# Mutations in a minibinder against a bacterial transposase

The starting design is a 63-residue helical minibinder directed at a bacterial transposase.

Target sequence: MKKDHLTLTENDRTTLEGLLAKGTLAVKTFKRATALLELDRGKTLRAVAETLDVTYTTVAAWRNGYRTKGLDCLYDAPRSGRPIVIDGAQRAKVTALACSDAPEGHDRWTLRLLAEKVVEAGFCETISHTMVGTILKKTS

Starting binder sequence: MEKEIKKFFKKVIESPDVSDDINYEEYLKIKRYYRIYKRKKKMSRREQNIYLFLKYLLEYLEQ

Computed backbone of the complex, before any changes:
Amino acid sequence: MKKDHLTLTENDRTTLEGLLAKGTLAVKTFKRATALLELDRGKTLRAVAETLDVTYTTVAAWRNGYRTKGLDCLYDAPRSGRPIVIDGAQRAKVTALACSDAPEGHDRWTLRLLAEKVVEAGFCETISHTMVGTILKKTS
Amino acid sequence: MEKEIKKFFKKVIESPDVSDDINYEEYLKIKRYYRIYKRKKKMSRREQNIYLFLKYLLEYLEQ
Repeated sequence: MKKDHLTLTENDRTTLEGLLAKGTLAVKTFKRATALLELDRGKTLRAVAETLDVTYTTVAAWRNGYRTKGLDCLYDAPRSGRPIVIDGAQRAKVTALACSDAPEGHDRWTLRLLAEKVVEAGFCETISHTMVGTILKKTS
Repeated sequence: MEKEIKKFFKKVIESPDVSDDINYEEYLKIKRYYRIYKRKKKMSRREQNIYLFLKYLLEYLEQ
């Protein structure tokens, strides 16, 4: 009988179980390690995705990563270059900056100032003050 | 609680990929703080910004 989703080597299973027992993993590593163990135990991609609050496609990608490179799939290679697209990580960075003190020489943040500092910090290659307003749920 | 949220601001701003730098215990704290802010009936501008920060960060961590 073949498992549709994954069979771990015994050494890899033991390694994953040891990593999870320590309880200090980065959330991404924790979810991937848990997903591999659950798939090895016979759970479906859909069940694992529901448990971990990720998409079915994401779990399938982790499974395929294990098949290609073993446990190196727990970790991403660093990405290079500035982000061009405003995604959830960039929106979190914009809001975090907005929660910080305004720069020296300014009494408060404005949308224009935030947009300038977001680009200067390297969070995005470019962003308009209108987009900053959308991210912060501001009008005008 | 705001002291801990400020630590997350710093992590998010400084980390190239914050999903490498938030552990599972911190993730559970982020979820708890999000639920607290989500239930507020009225929020100041600062509280709204904190709420949006937690929401966007959690959405990213759960992808």

Binder helices 1 and 3 lie against the target helix running from Gly88 to Cys99, and helix 3 also reaches target Ile135 to Lys138. The loop after binder helix 1 and the start of helix 2 meet a second target patch, around Val27 and Lys28. All structures are computational predictions, and outcomes are calculated at their interfaces rather than measured. Each trial is compared with the incumbent, the best design so far.

## Threonine in place of Asn23

Binder Asn23, in the loop, only grazes target Thr24 to Val27. With threonine here, the predicted binding outlook is positive, and the mutation is carried forward.

Threonine makes equally light contact, but binder Ser19 and Leu61 gain backbone hydrogen bonds to target Lys28 and Lys31, respectively. The branched side chain may help indirectly by restricting the loop's shape.

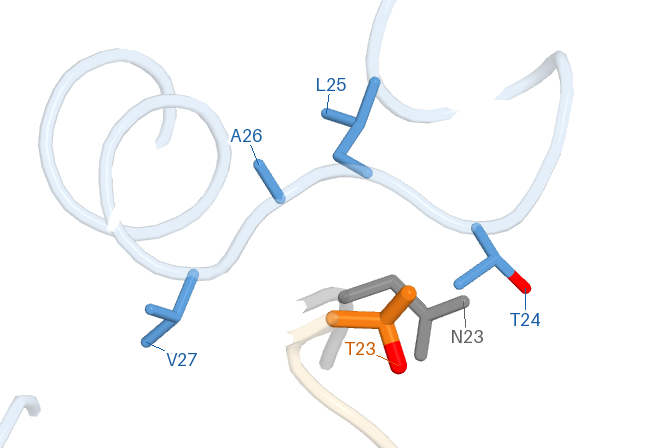
Threonine in place of Asn23 beside target Thr24 to Val27, with the old side chain gray, the new one orange and the target blue. Dashes in these pictures mark polar contacts in a single prediction; the discussion ignores those that don't recur across predictions.

## Glutamine in place of Glu62

Binder Glu62, on helix 3, rests against target Asp53, putting like charges together. If glutamine is introduced, the predicted verdict for binding is improvement, and this variant becomes the incumbent.

Glutamine keeps the contact, and binder Tyr27 gains a hydrogen bond to the same aspartate. A neutral side chain of similar size probably relieves the repulsion.

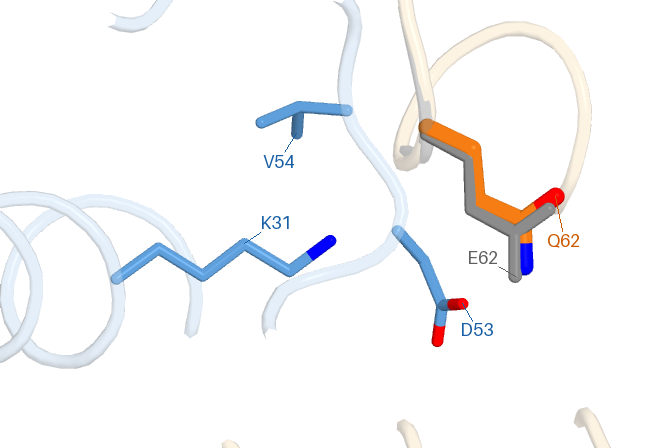
Glutamine in place of Glu62, with target Lys31, Asp53 and Val54.

## Aspartate in place of Leu52

Binder Leu52, on helix 3, packs against target Leu136 and Lys137. The computed effect of aspartate on binding is negative, so the incumbent stays.

Aspartate forms a salt bridge with target Lys137 but leaves Leu136, and binder Arg45 and Arg46 lose their hydrogen bonds to the target backbone. The charge pair apparently cannot repay the lost nonpolar packing and hydrogen bonds.

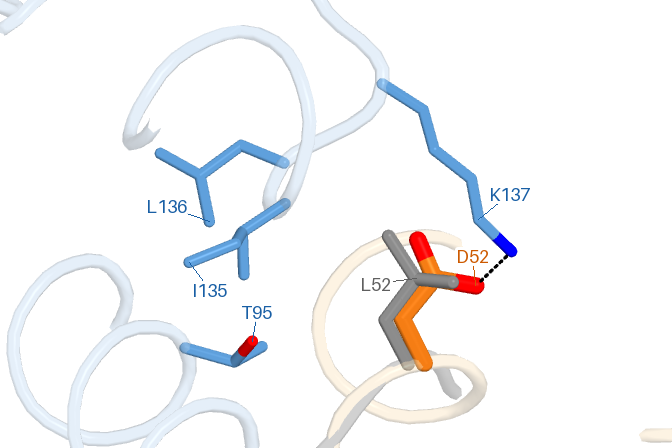
Aspartate in place of Leu52, with target Thr95 and Ile135 to Lys137.

## Histidine in place of Asp20, lysine in place of Phe53

Binder Asp20, in the loop, forms a salt bridge with target Lys28, while binder Phe53, on helix 3, covers target Ala92 and Ala96. Given histidine and lysine, respectively, the binder is predicted to bind far worse, and the pair is dropped.

No reliable bound arrangement emerges. Losing the salt bridge and placing a charge on a nonpolar surface could each contribute.

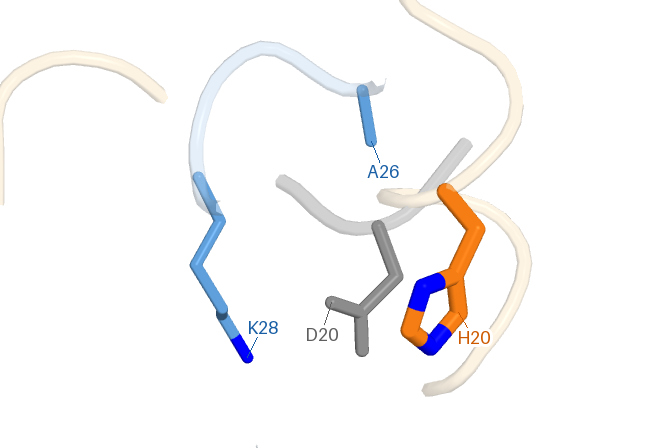
Histidine in place of Asp20, overlaid on the earlier design's pose, with target Ala26 and Lys28.

## Leucine in place of Asp20

Binder Asp20 packs against target Lys28 as well as pairing with its charge. For leucine, the predicted binding outlook is negative, and aspartate is retained.

Leucine merely brushes target Ala26. Although binder Ser19 gains a hydrogen bond to target Lys28, that lysine seems better served by an acidic partner at position 20.

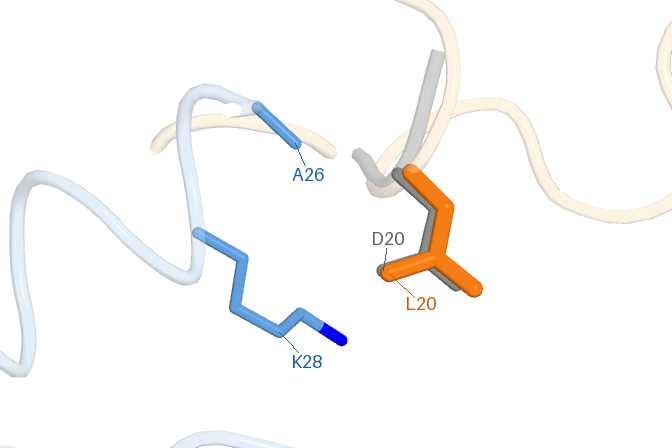
Leucine in place of Asp20, with target Ala26 and Lys28.

## Methionine in place of Gln48, leucine in place of Tyr60

On binder helix 3, Gln48 skims target Leu136 and Lys137, and Tyr60 lies over target Gly88 and Ala89. If methionine and leucine are introduced, the expected verdict is impaired binding, leaving the incumbent unchanged.

Methionine finds no lasting contact, and leucine reaches only target Ala89. A flat ring may better cover the backbone exposed at glycine, though neither mutation is tested alone.

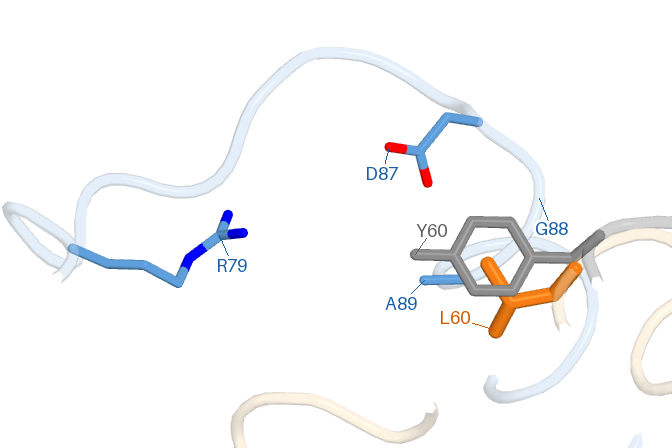
Leucine in place of Tyr60, with target Arg79 and Asp87 to Ala89.

## Asparagine in place of Ser15

Binder Ser15, just past helix 1, makes a backbone hydrogen bond to target Lys93. The modelled effect of asparagine on binding is strongly negative, and serine stays.

The hydrogen bond survives, so the contacts do not explain the result. Serine may help shape the start of the loop.

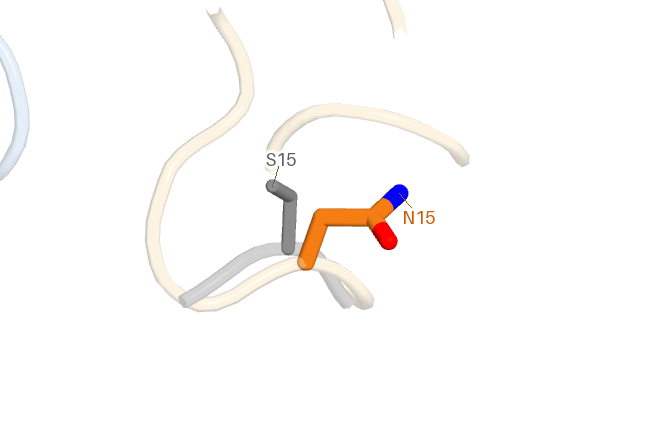
Asparagine in place of Ser15, with no target residue near enough to draw.

## Alanine in place of Ser19

Binder Ser19 packs against target Lys28, and their backbones share a hydrogen bond. If the binder is given alanine, it is predicted to bind worse, so the mutation is discarded.

Both interactions persist and offer no explanation. The missing hydroxyl might matter to the loop's own structure.

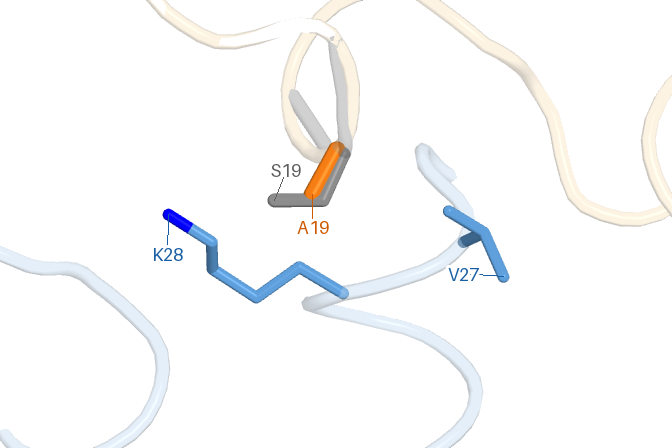
Alanine in place of Ser19, with target Val27 and Lys28.

## Glutamine in place of Leu61

Binder Leu61, late in helix 3, makes a backbone hydrogen bond to target Lys31. With glutamine, the computed binding outlook is strongly negative, and leucine remains.

Glutamine touches target Val27 and loses that bond. Target Lys28 also loses its salt bridge to binder Asp17, its backbone bond to Ser19 and its packing with Asp20. Such dispersed losses suggest that leucine helps hold the binder in register on this patch.

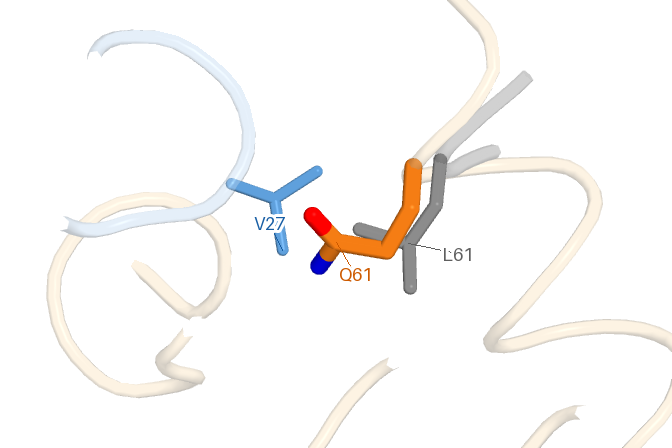
Glutamine in place of Leu61, with target Val27.

## Tryptophan in place of Asn49

Binder Asn49, on helix 3, lightly touches target Thr95, Ala98, Cys99 and Leu136. If tryptophan is introduced, the predicted verdict for binding is essentially no change, and the incumbent stands.

The ring packs against target Ala98 and Leu136 and hydrogen-bonds to the latter's backbone. Binder Arg45, however, loses its own bond to that backbone and its contact with target Lys138, so gains and losses plausibly cancel.

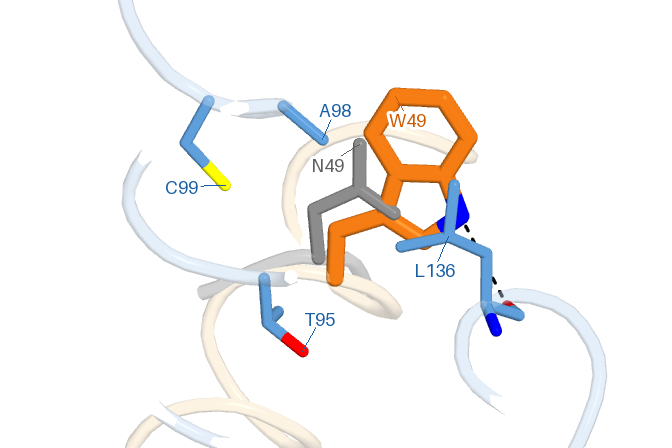
Tryptophan in place of Asn49, with target Thr95, Ala98, Cys99 and Leu136.

## Tyrosine in place of Ile13 and of Gln48

Binder Ile13, on helix 1, sits against target Ala96, Leu97 and Phe123, while binder Gln48 has marginal contact with target Leu136 and Lys137. The predicted effect of the two tyrosines on binding is negative, and neither is kept.

Binder Tyr13 retains the packing and hydrogen-bonds to the backbone of target Ala96 and Leu97, and binder Tyr48 meets target Lys137. Binder Ser15 loses its bond to target Lys93, perhaps because added bulk shifts the end of helix 1.

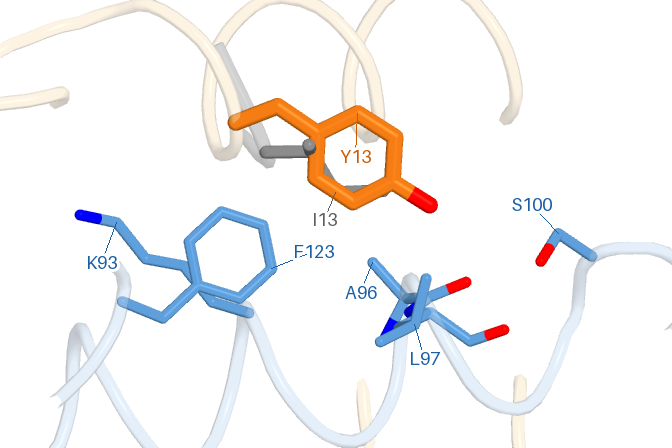
Tyrosine in place of Ile13, with target Lys93, Ala96, Leu97, Ser100 and Phe123.

## Phenylalanine in place of Tyr24, alanine in place of Leu52

Binder Tyr24, on helix 2, contacts target Val27 and Phe30 and shares a backbone hydrogen bond with Leu25. Binder Leu52 meets target Leu136 and Lys137. Given phenylalanine and alanine, the binder is expected to bind far worse, and the incumbent stays.

Phenylalanine preserves the tyrosine's contacts, whereas alanine exchanges the leucine's partners for target Thr139. Binder Arg45 also lets go of target Leu136 and Lys138. The truncation looks the likelier cause, but it is not isolated.

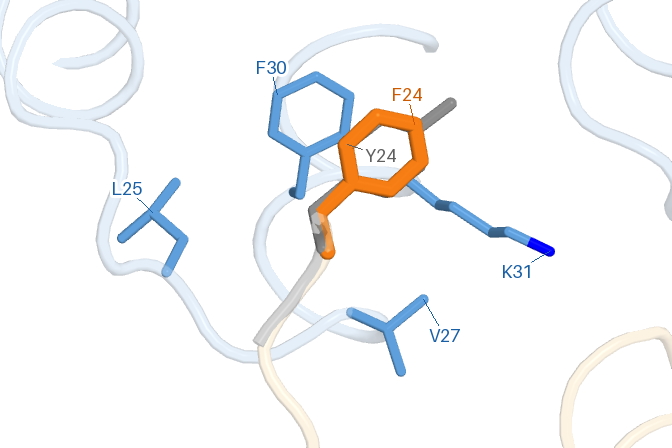
Phenylalanine in place of Tyr24, with target Leu25, Val27, Phe30 and Lys31.

## Methionine in place of Asp21

Binder Asp21, in the loop, scarcely reaches target Ala26. For methionine, the predicted binding outlook is negative, so aspartate is kept.

Methionine has no consistent target partner, and the distant binder Arg46 loses its hydrogen bond to target Cys99. The cause is unclear, though an exposed loop site may favor a polar residue.

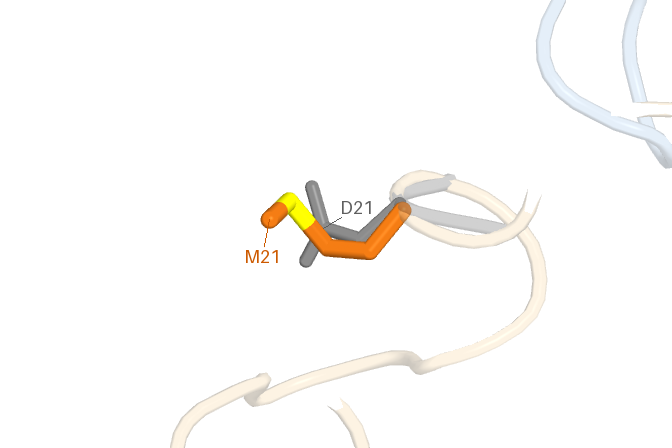
Methionine in place of Asp21, with no target residue within drawing range.

## Leucine in place of Ile13, proline in place of Phe53

Binder Ile13 contacts target Ala96, Leu97 and Phe123, and binder Phe53 contacts target Ala92 and Ala96. If leucine and proline are introduced, the computed verdict for binding is improvement, and both enter the incumbent.

Leucine keeps the same partners. Proline and binder Leu52 now meet target Thr95, and binder Val12 gains target Ala96, although binder Arg45 and Arg46 lose their hydrogen bonds to the target. Proline usually strains a helix, but removing the large ring may let the helices settle closer. Neither mutation can be credited alone.

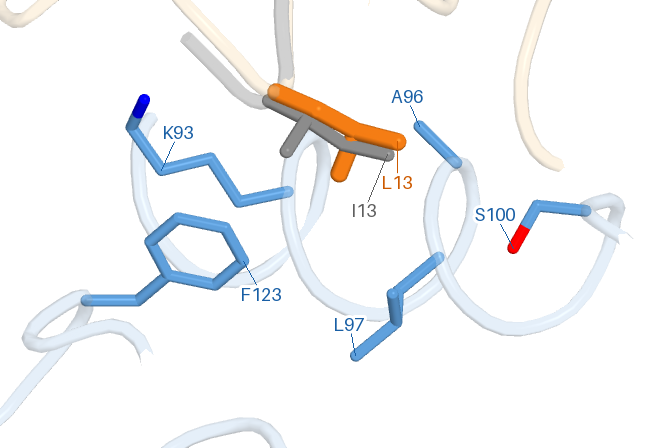
Leucine in place of Ile13, with target Lys93, Ala96, Leu97, Ser100 and Phe123.

## Isoleucine in place of Leu13, phenylalanine in place of Leu52

Binder Leu13 rests on target Ala96, Leu97 and Phe123, and binder Leu52 on target Thr95 and Leu136. The modelled effect of isoleucine and phenylalanine on binding is negative, so both leucines remain.

Isoleucine keeps those contacts, but phenylalanine moves to target Thr139. Binder Tyr56 loses target Ile135, and binder Phe9 loses target Cys99. The ring may fit poorly, though the reversion at position 13 could also contribute.

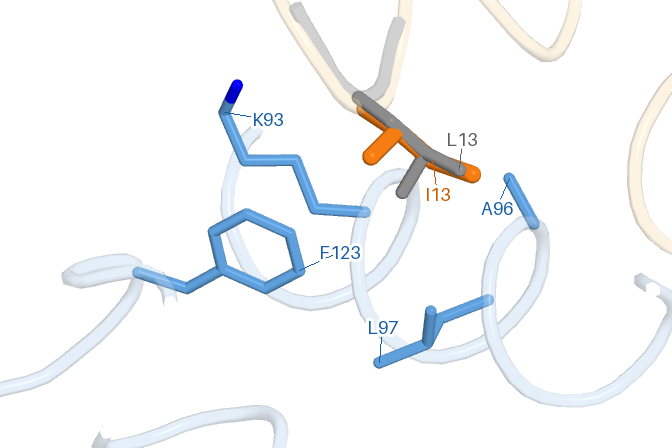
Isoleucine in place of Leu13, with target Lys93, Ala96, Leu97 and Phe123.

## Threonine in place of Ser15, histidine in place of Asp20

The backbone of binder Ser15 bonds to target Lys93, and binder Asp20 pairs with target Lys28. If the binder is given threonine and histidine, it is predicted to bind far worse, and both are rejected.

The complex cannot be modelled with confidence. Each position also fares poorly with a different single substitution, so either mutation could be responsible.

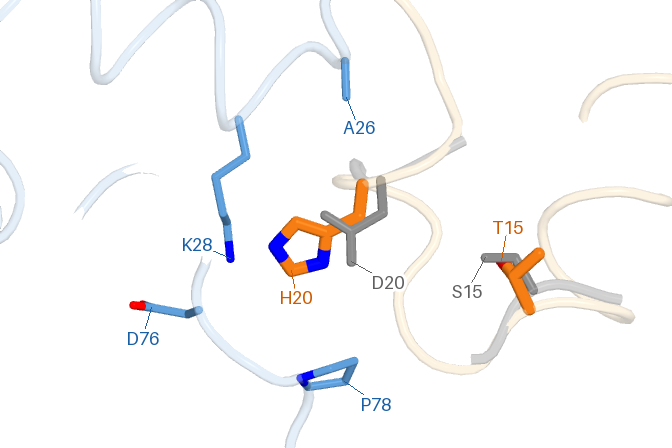
Threonine in place of Ser15 and histidine in place of Asp20, with target Ala26, Lys28, Asp76 and Pro78.

## Valine in place of Pro53, threonine in place of Leu57

On binder helix 3, Pro53 contacts target Thr95, and Leu57 just grazes target Ala92. With valine and threonine, the predicted binding outlook is positive, and both are carried forward.

Valine spans target Thr95 and Ala96, while threonine lightly touches target Gly88 and Ala92. Binder Asn49 gains target Cys99, although binder Tyr56 leaves target Thr95. Valine may help by restoring a helical backbone hydrogen bond while staying compact, but its share is not isolated.

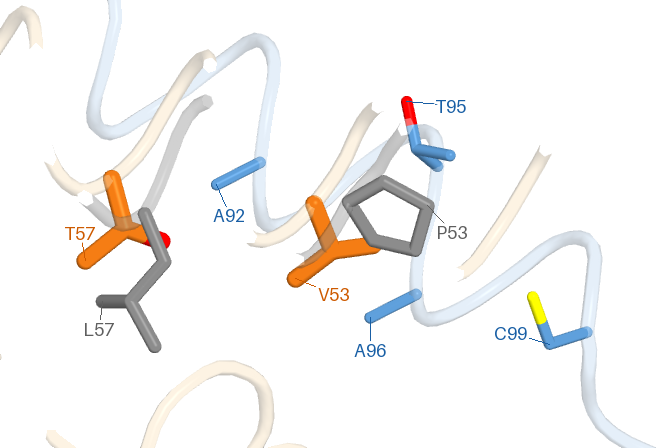
Valine in place of Pro53 and threonine in place of Leu57, with target Ala92, Thr95, Ala96 and Cys99.

## The final design and what the target favors

The best design overall carries Leu13, Thr23, Val53, Thr57 and Gln62. It is predicted to bind far better than the starting design, with a confidently modelled interface.

Final binder sequence: MEKEIKKFFKKVLESPDVSDDITYEEYLKIKRYYRIYKRKKKMSRREQNIYLVLKYTLEYLQQ

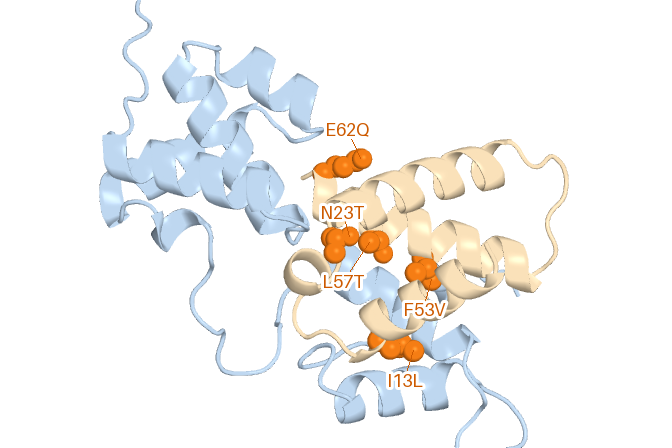
The final complex, with the target pale blue, the binder pale orange and side chains that differ from the start as orange spheres.

Along the target surface from Gly88 to Cys99 and beside Leu136, the predictions favor well-fitted nonpolar packing. Binder Phe9, Val12, Leu13, Leu52 and Val53 supply it, with aromatic cover from Tyr56 and Tyr60. Leucine appears best among the residues tried at 52, and compact nonpolar residues feature at 53 in the improved designs, though much of this evidence comes from paired mutations.

At the target patch around Val27 and Lys28, the predictions favor an acidic binder residue at 20, serine at 15 and 19, aspartate at 21 and threonine at 23. This loop makes backbone hydrogen bonds to the target, while binder Tyr24 and Tyr27 pack alongside. Binder position 61 prefers leucine to glutamine, and position 62 prefers a neutral amide facing target Asp53.

The predictions argue against an acid at binder position 62, charge at the nonpolar contacts, hydrophobic replacements for Asp20 or Asp21, and larger side chains at 15. They also give little reason to add bulk simply to make new contacts, since these can come at the expense of existing ones.